Researcher: The target is bacterial 7,8-dihydroneopterin aldolase: MGVIRIHNMSFFGYHGVSQAEKEIGKRYTVDIELAYDTRKASVSDDLRDTINYEDVYRAVGELVTRNTFHLTETLAERIAQAVFETFEPVGLRVKVRKNNPPFPGNLDYIEIETTRGEI

The starting nanobody, numbered sequentially, is: EVQLQASGGGLVQAGGSLRLSCAASGSDFLIPRMAWYRQSPGKERELVAKSTKSRTDYADSVKGRFTISNDAAKNTVDLQMNSLKPEDTAVYYCNARVFPLGSTDPDSIDVWGQGTQVTVSS

Computed backbone of the complex, before any changes:
Amino acid sequence: MGVIRIHNMSFFGYHGVSQAEKEIGKRYTVDIELAYDTRKASVSDDLRDTINYEDVYRAVGELVTRNTFHLTETLAERIAQAVFETFEPVGLRVKVRKNNPPFPGNLDYIEIETTRGEI
Amino acid sequence: EVQLQASGGGLVQAGGSLRLSCAASGSDFLIPRMAWYRQSPGKERELVAKSTKSRTDYADSVKGRFTISNDAAKNTVDLQMNSLKPEDTAVYYCNARVFPLGSTDPDSIDVWGQGTQVTVSS
């Protein structure tokens, strides 16, 4: 069992409930951890036996940039569902950070974490 | 809207081969999974093969004879059917699990192609 971690994938998206969020947009950052059996790939030394992180990056980017969800929870769940179904890892952890949330508060970001499978 | 177009069916003698192809068309979607199903008269539709980015799975009755392949650049999935038997006679359907893009609340959906008849004579 091994884990591939892809950190701080940054995309611009138009998620949120307010009209300002939907029109102006903001930067979202995403972490992905995929647990999978690395033994086959380590024995074969063959790219076809591992999870292609470029494909993961591209799928996450499409979900963040080409959708408009009201809640960051929805975005995180849809990323998790799409990645889990596409790559079939043993386990998956998704973290989505909404930077500079639009309210009169003093914080850097809100982070939503969701998991699938064994991780 | 996503549409699936299947082709490649026909009549073949037992022991022969056929290649089915399914192309997805449309814009603004992701396809996590593509699959082939088949349905014989009087039976339920059954999974023949499925393909994701990480694995392929086959029904026991076709393992070693059928090969599914995916071309992400063309959004196609092919089913190479070798050593065909009369029992493989069925209408074959391609299926895709689709995540629509560009919606405020998209759900994943299953999209089905029109069937293509495969007939294997003895």

Modeller: All structures and binding effects here are predictions, not measurements, and may be mistaken.

Researcher: Any binding penalty from S103T in the binder's CDR3?

Modeller: None predicted, and no bonus either. The starting design has no reliable placement on the target, and the mutant's Thr103 only grazes target Asn67 and Thr68. The start remains the incumbent.

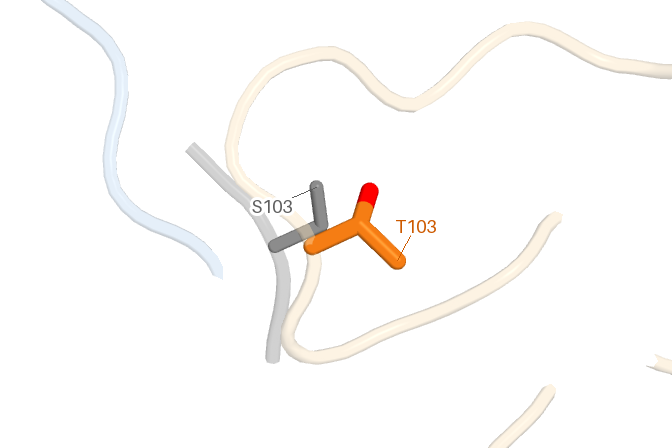
S103T, with no target residue near enough to draw; close-ups show old side chains gray, new ones orange and target residues blue. Each close-up shows one of several predicted models, with close polar atoms joined by dashes; some don't hold up in repeat predictions, and the text doesn't count them.

Researcher: Give a verdict on K53S+R55F+F99L: tighter, looser, or same binding?

Modeller: Looser, by prediction. These swaps remove two positive charges from CDR2 and an aromatic ring from CDR3. Neither design docks convincingly, so contacts cannot explain it.

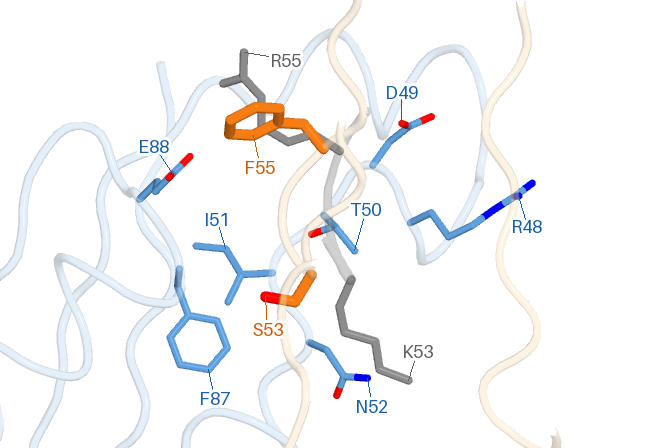
K53S and R55F near target Asp49, Phe87 and Glu88, with the old binder laid onto the new pose.

Researcher: After L101E, how well does this binder bind?

Modeller: Less well than before, the prediction suggests. A hydrophobic CDR3 side chain becomes an acid, but with both placements uncertain, the cause is unclear.

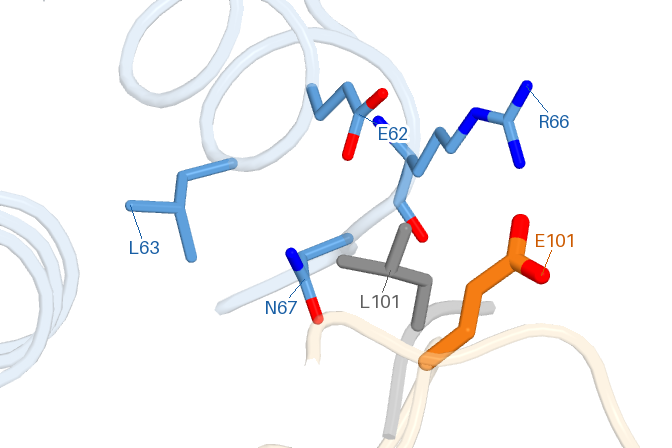
L101E beside target Glu62, Leu63, Arg66 and Asn67.

Researcher: Any penalty from D107G?

Modeller: None; it's a predicted bonus, and this mutant becomes the incumbent. It now has a credible pose, with CDR3's Gly107 just brushing target Arg78. So little contact suggests the benefit comes from loop freedom or shedding the charge.

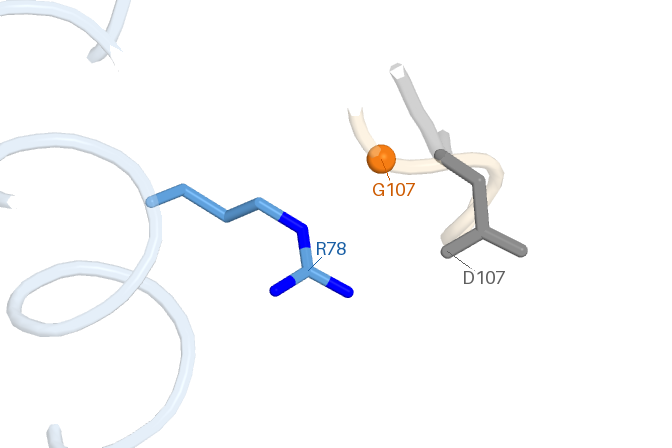
D107G beside target Arg78.

Researcher: Your verdict on G102R?

Modeller: Looser, as modelled. Binder Gly102 hydrogen-bonds through its backbone to target Asn67 and the backbone of Arg66. With arginine the placement becomes uncertain, perhaps because this loop accommodates glycine more easily.

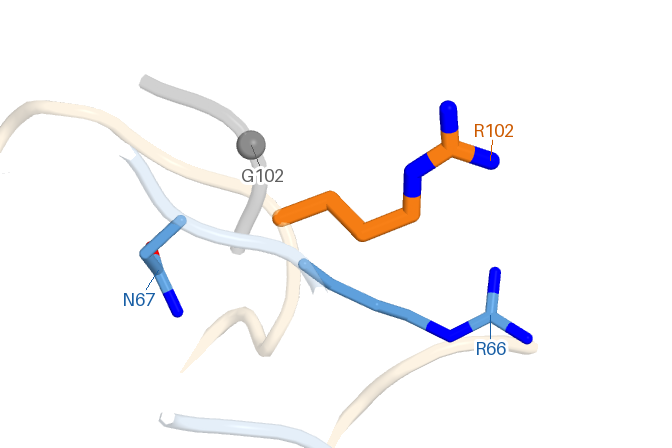
G102R beside target Arg66 and Asn67.

Researcher: How well does it bind after L30E?

Modeller: Far less well, by prediction. Leu30 in CDR1 rests against target Glu62 and Leu63, whereas the mutant finds no dependable pose. Glutamate probably sacrifices hydrophobic contact and repels Glu62.

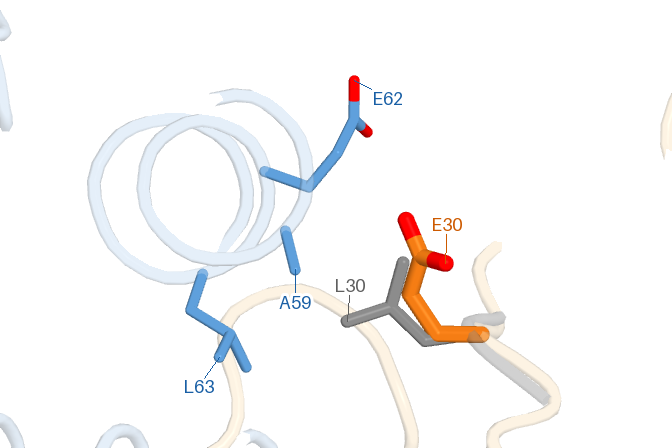
L30E laid onto the earlier pose, beside target Ala59, Glu62 and Leu63.

Researcher: Does F99K carry a binding penalty?

Modeller: Yes, a large predicted one. Phe99 in CDR3 lies against Gln81 and Ala82 on a target helix; with lysine, no convincing pose remains. A flexible, charged chain is presumably a poor substitute for the flat, nonpolar ring.

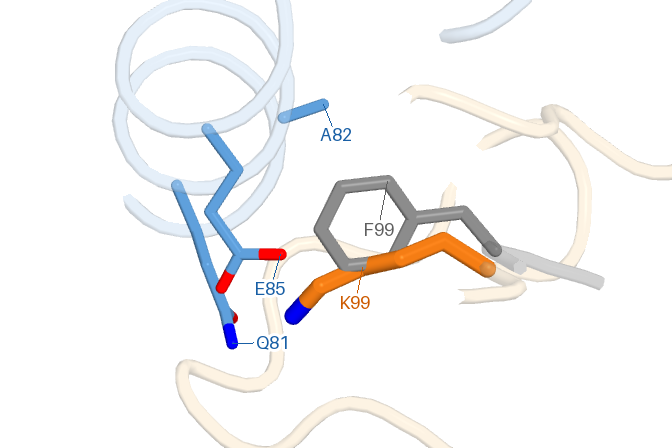
F99K laid onto the earlier pose, beside target Gln81, Ala82 and Glu85.

Researcher: P32A: tighter, looser, or the same?

Modeller: Tighter, as computed, so it joins D107G in the incumbent. Alanine in CDR1 touches target Glu85 and Thr86, as proline did. Elsewhere, binder Leu30 gains contact with target Ala59, and binder Phe99 with Glu85. Removing proline's constraint may let the loops settle closer.

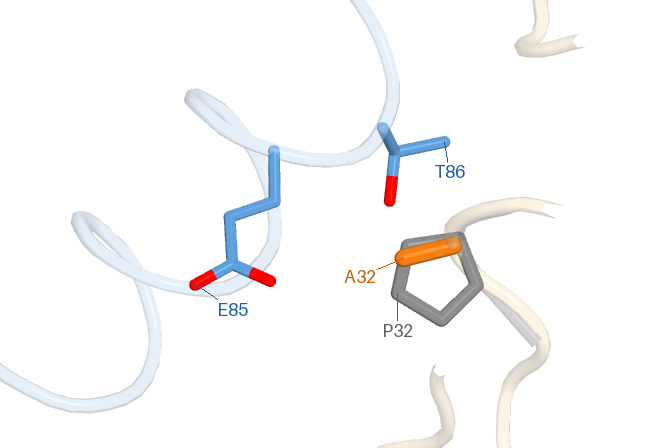
P32A beside target Glu85 and Thr86.

Researcher: After T52S+G107V, how well does it bind?

Modeller: Expect weaker binding. Serine in CDR2 keeps threonine's hydrogen bond to target Glu88 but loses the packing against it. Binder Val107 skims target Gln81, where glycine skimmed Arg78 too. Binder Asp57 no longer sits near Glu88's like charge, yet that relief apparently falls short. Either swap could be responsible.

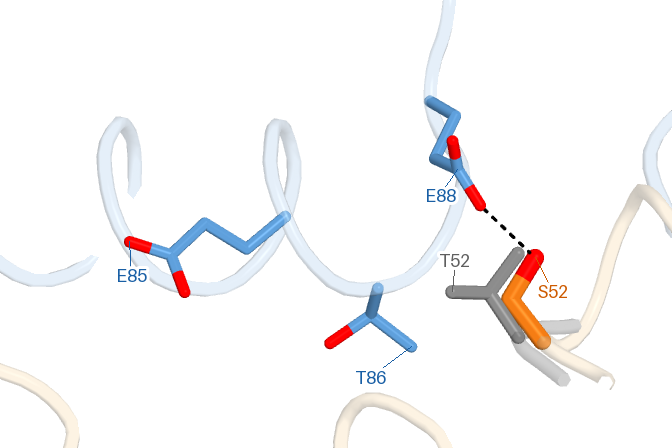
T52S beside target Glu85, Thr86 and Glu88.

Researcher: Any penalty from S54A+L101F?

Modeller: None; binding is predicted to improve, and both swaps enter the incumbent. In CDR2, Ala54 gives up serine's hydrogen bond to the target's Phe87 backbone, still touches that residue, and adds Glu88. Binder Phe101 covers target Glu62, Leu63 and Arg66 as leucine did, possibly more fully.

Binder Ser27 gains a backbone hydrogen bond to Arg66 while Gly102 loses its own, and binder Asp105 forms a salt bridge with target Arg78. Neither swap can take sole credit.

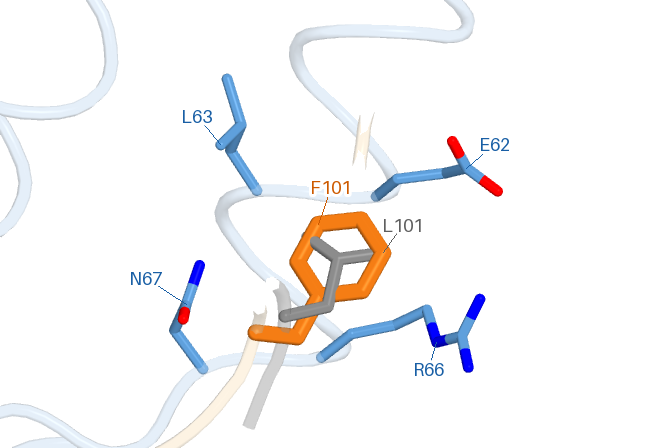
L101F beside target Glu62, Leu63, Arg66 and Asn67.

Researcher: What is the verdict on G102R+S103T+S108P?

Modeller: About the same predicted binding, so the incumbent stays. Binder Arg102 keeps the backbone bond to target Asn67, and Thr103 touches target Thr68 as serine did. Binder position 108 trades a glancing contact with target Glu85 for proline packing against Gln81, but the Asp105 salt bridge disappears. Gains and losses may cancel.

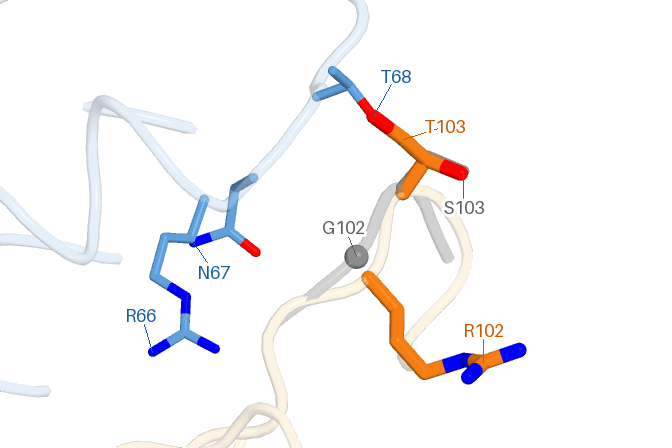
G102R and S103T beside target Arg66, Asn67 and Thr68.

Researcher: How does it bind after F101L+G102R?

Modeller: Far less well, as modelled. Binder Leu101 keeps target Leu63 and Arg66 but loses Glu62, which binder Leu30 picks up. Binder Arg102 adds a backbone bond to Arg66 while Ser27 loses its own, and binder Asp105 holds target Arg78 by a backbone bond instead of a salt bridge. Since arginine was tolerated alongside Phe101 in the previous mutant, losing the ring may matter, though the swaps aren't separated.

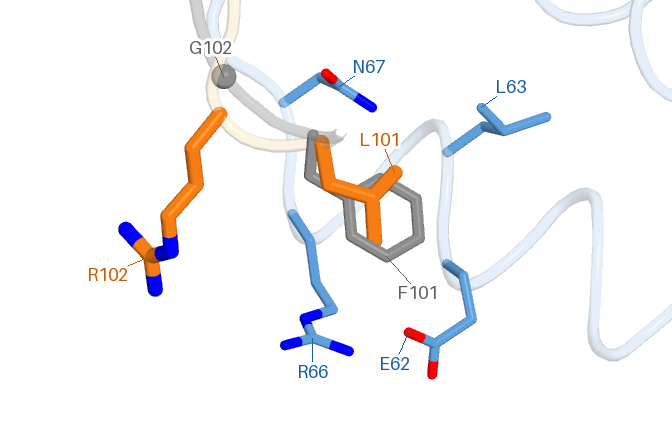
F101L and G102R beside target Glu62, Leu63, Arg66 and Asn67.

Researcher: Is there a penalty from S103T+P106V+S108P?

Modeller: No, a computed bonus, and the incumbent takes all three. Binder Pro106 had no lasting contact, whereas Val106 makes a backbone hydrogen bond to target Arg78. Binder Pro108 again meets target Gln81, Thr103 only brushes target Thr68 and Phe69, and the Asp105 salt bridge goes. Relocating the proline may shape CDR3 more favorably, but no single swap is shown to cause the gain.

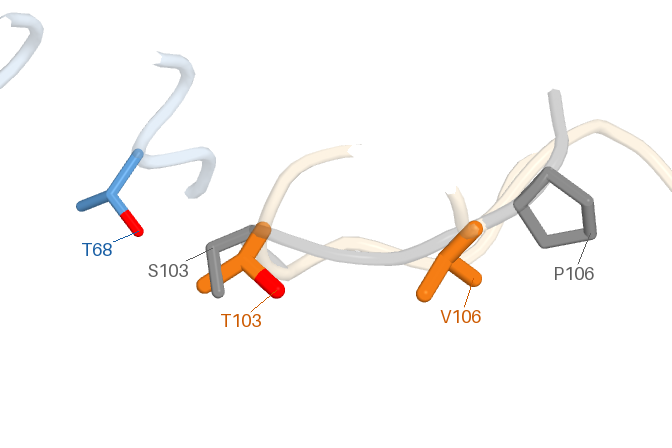
S103T and P106V with target Thr68.

Researcher: Tighter, looser, or the same with F99W+G102Y?

Modeller: Much looser, by prediction. Binder Trp99 keeps phenylalanine's contacts with target Arg78, Gln81, Ala82 and Glu85, adding a hydrogen bond to Glu85. Binder Tyr102 gains packing and hydrogen bonds with target Arg66 but loses glycine's backbone bond to target Thr68, and binder Phe101 leaves target Asn67. These contacts don't explain so large a drop; the added bulk may strain the loop.

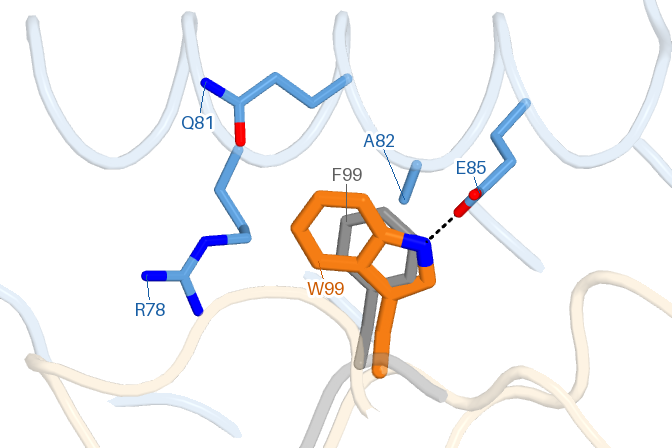
F99W beside target Arg78, Gln81, Ala82 and Glu85.

Researcher: After A54Y, how well does it bind?

Modeller: Less well than the incumbent, the prediction says. Tyrosine keeps target Phe87, leaves Glu88, reaches Ile51 and hydrogen-bonds to Asp55. However, binder Lys53 loses its packing against target Asp55 and Thr86, and its backbone bond to Thr86. The ring seems to gain contacts at its neighbor's expense.

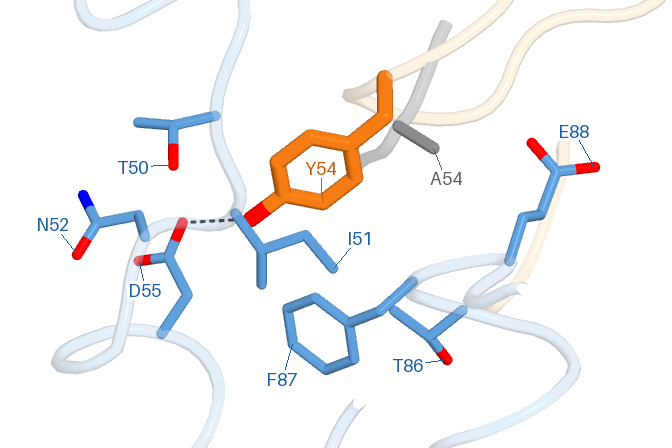
A54Y among target Ile51, Asp55, Thr86, Phe87 and Glu88.

Researcher: Which design is best overall?

Modeller: The one carrying P32A+S54A+L101F+S103T+P106V+D107G+S108P, which has a confidently modelled interface and is predicted to bind far better than the start: EVQLQASGGGLVQAGGSLRLSCAASGSDFLIARMAWYRQSPGKERELVAKSTKARTDYADSVKGRFTISNDAAKNTVDLQMNSLKPEDTAVYYCNARVFPFGTTDVGPIDVWGQGTQVTVSS

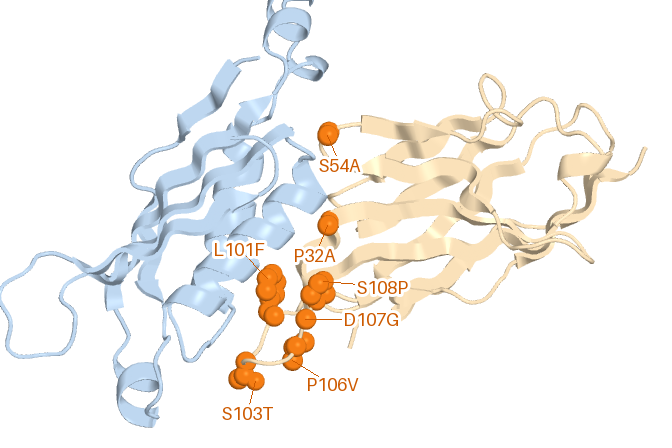
The final complex, with the target pale blue, the binder pale orange and side chains that differ from the start as orange spheres.

Researcher: What does this target want from a binder?

Modeller: The predictions favor hydrophobic side chains against its helices: binder Leu30 on target Ala59 and Leu63, Phe99 along target Arg78 to Glu85, and Phe101 over target Glu62, Leu63 and Arg66. Complementary charges accompany them, with binder Asp28, Lys53, Arg55 and Arg97 pairing with target Arg66, Asp55, Glu88 and Glu85 respectively, though none is tested alone. Binder Thr52 also hydrogen-bonds to Glu88.

They also favor small binder residues at 32, 54, 102 and 107, and a CDR3 backbone able to bond to target Asn67, Thr68 and Arg78. They argue against acids at binder positions 30 or 101, lysine at 99, tyrosine at 54, and enlarging 99 and 102 together, even when that adds contacts.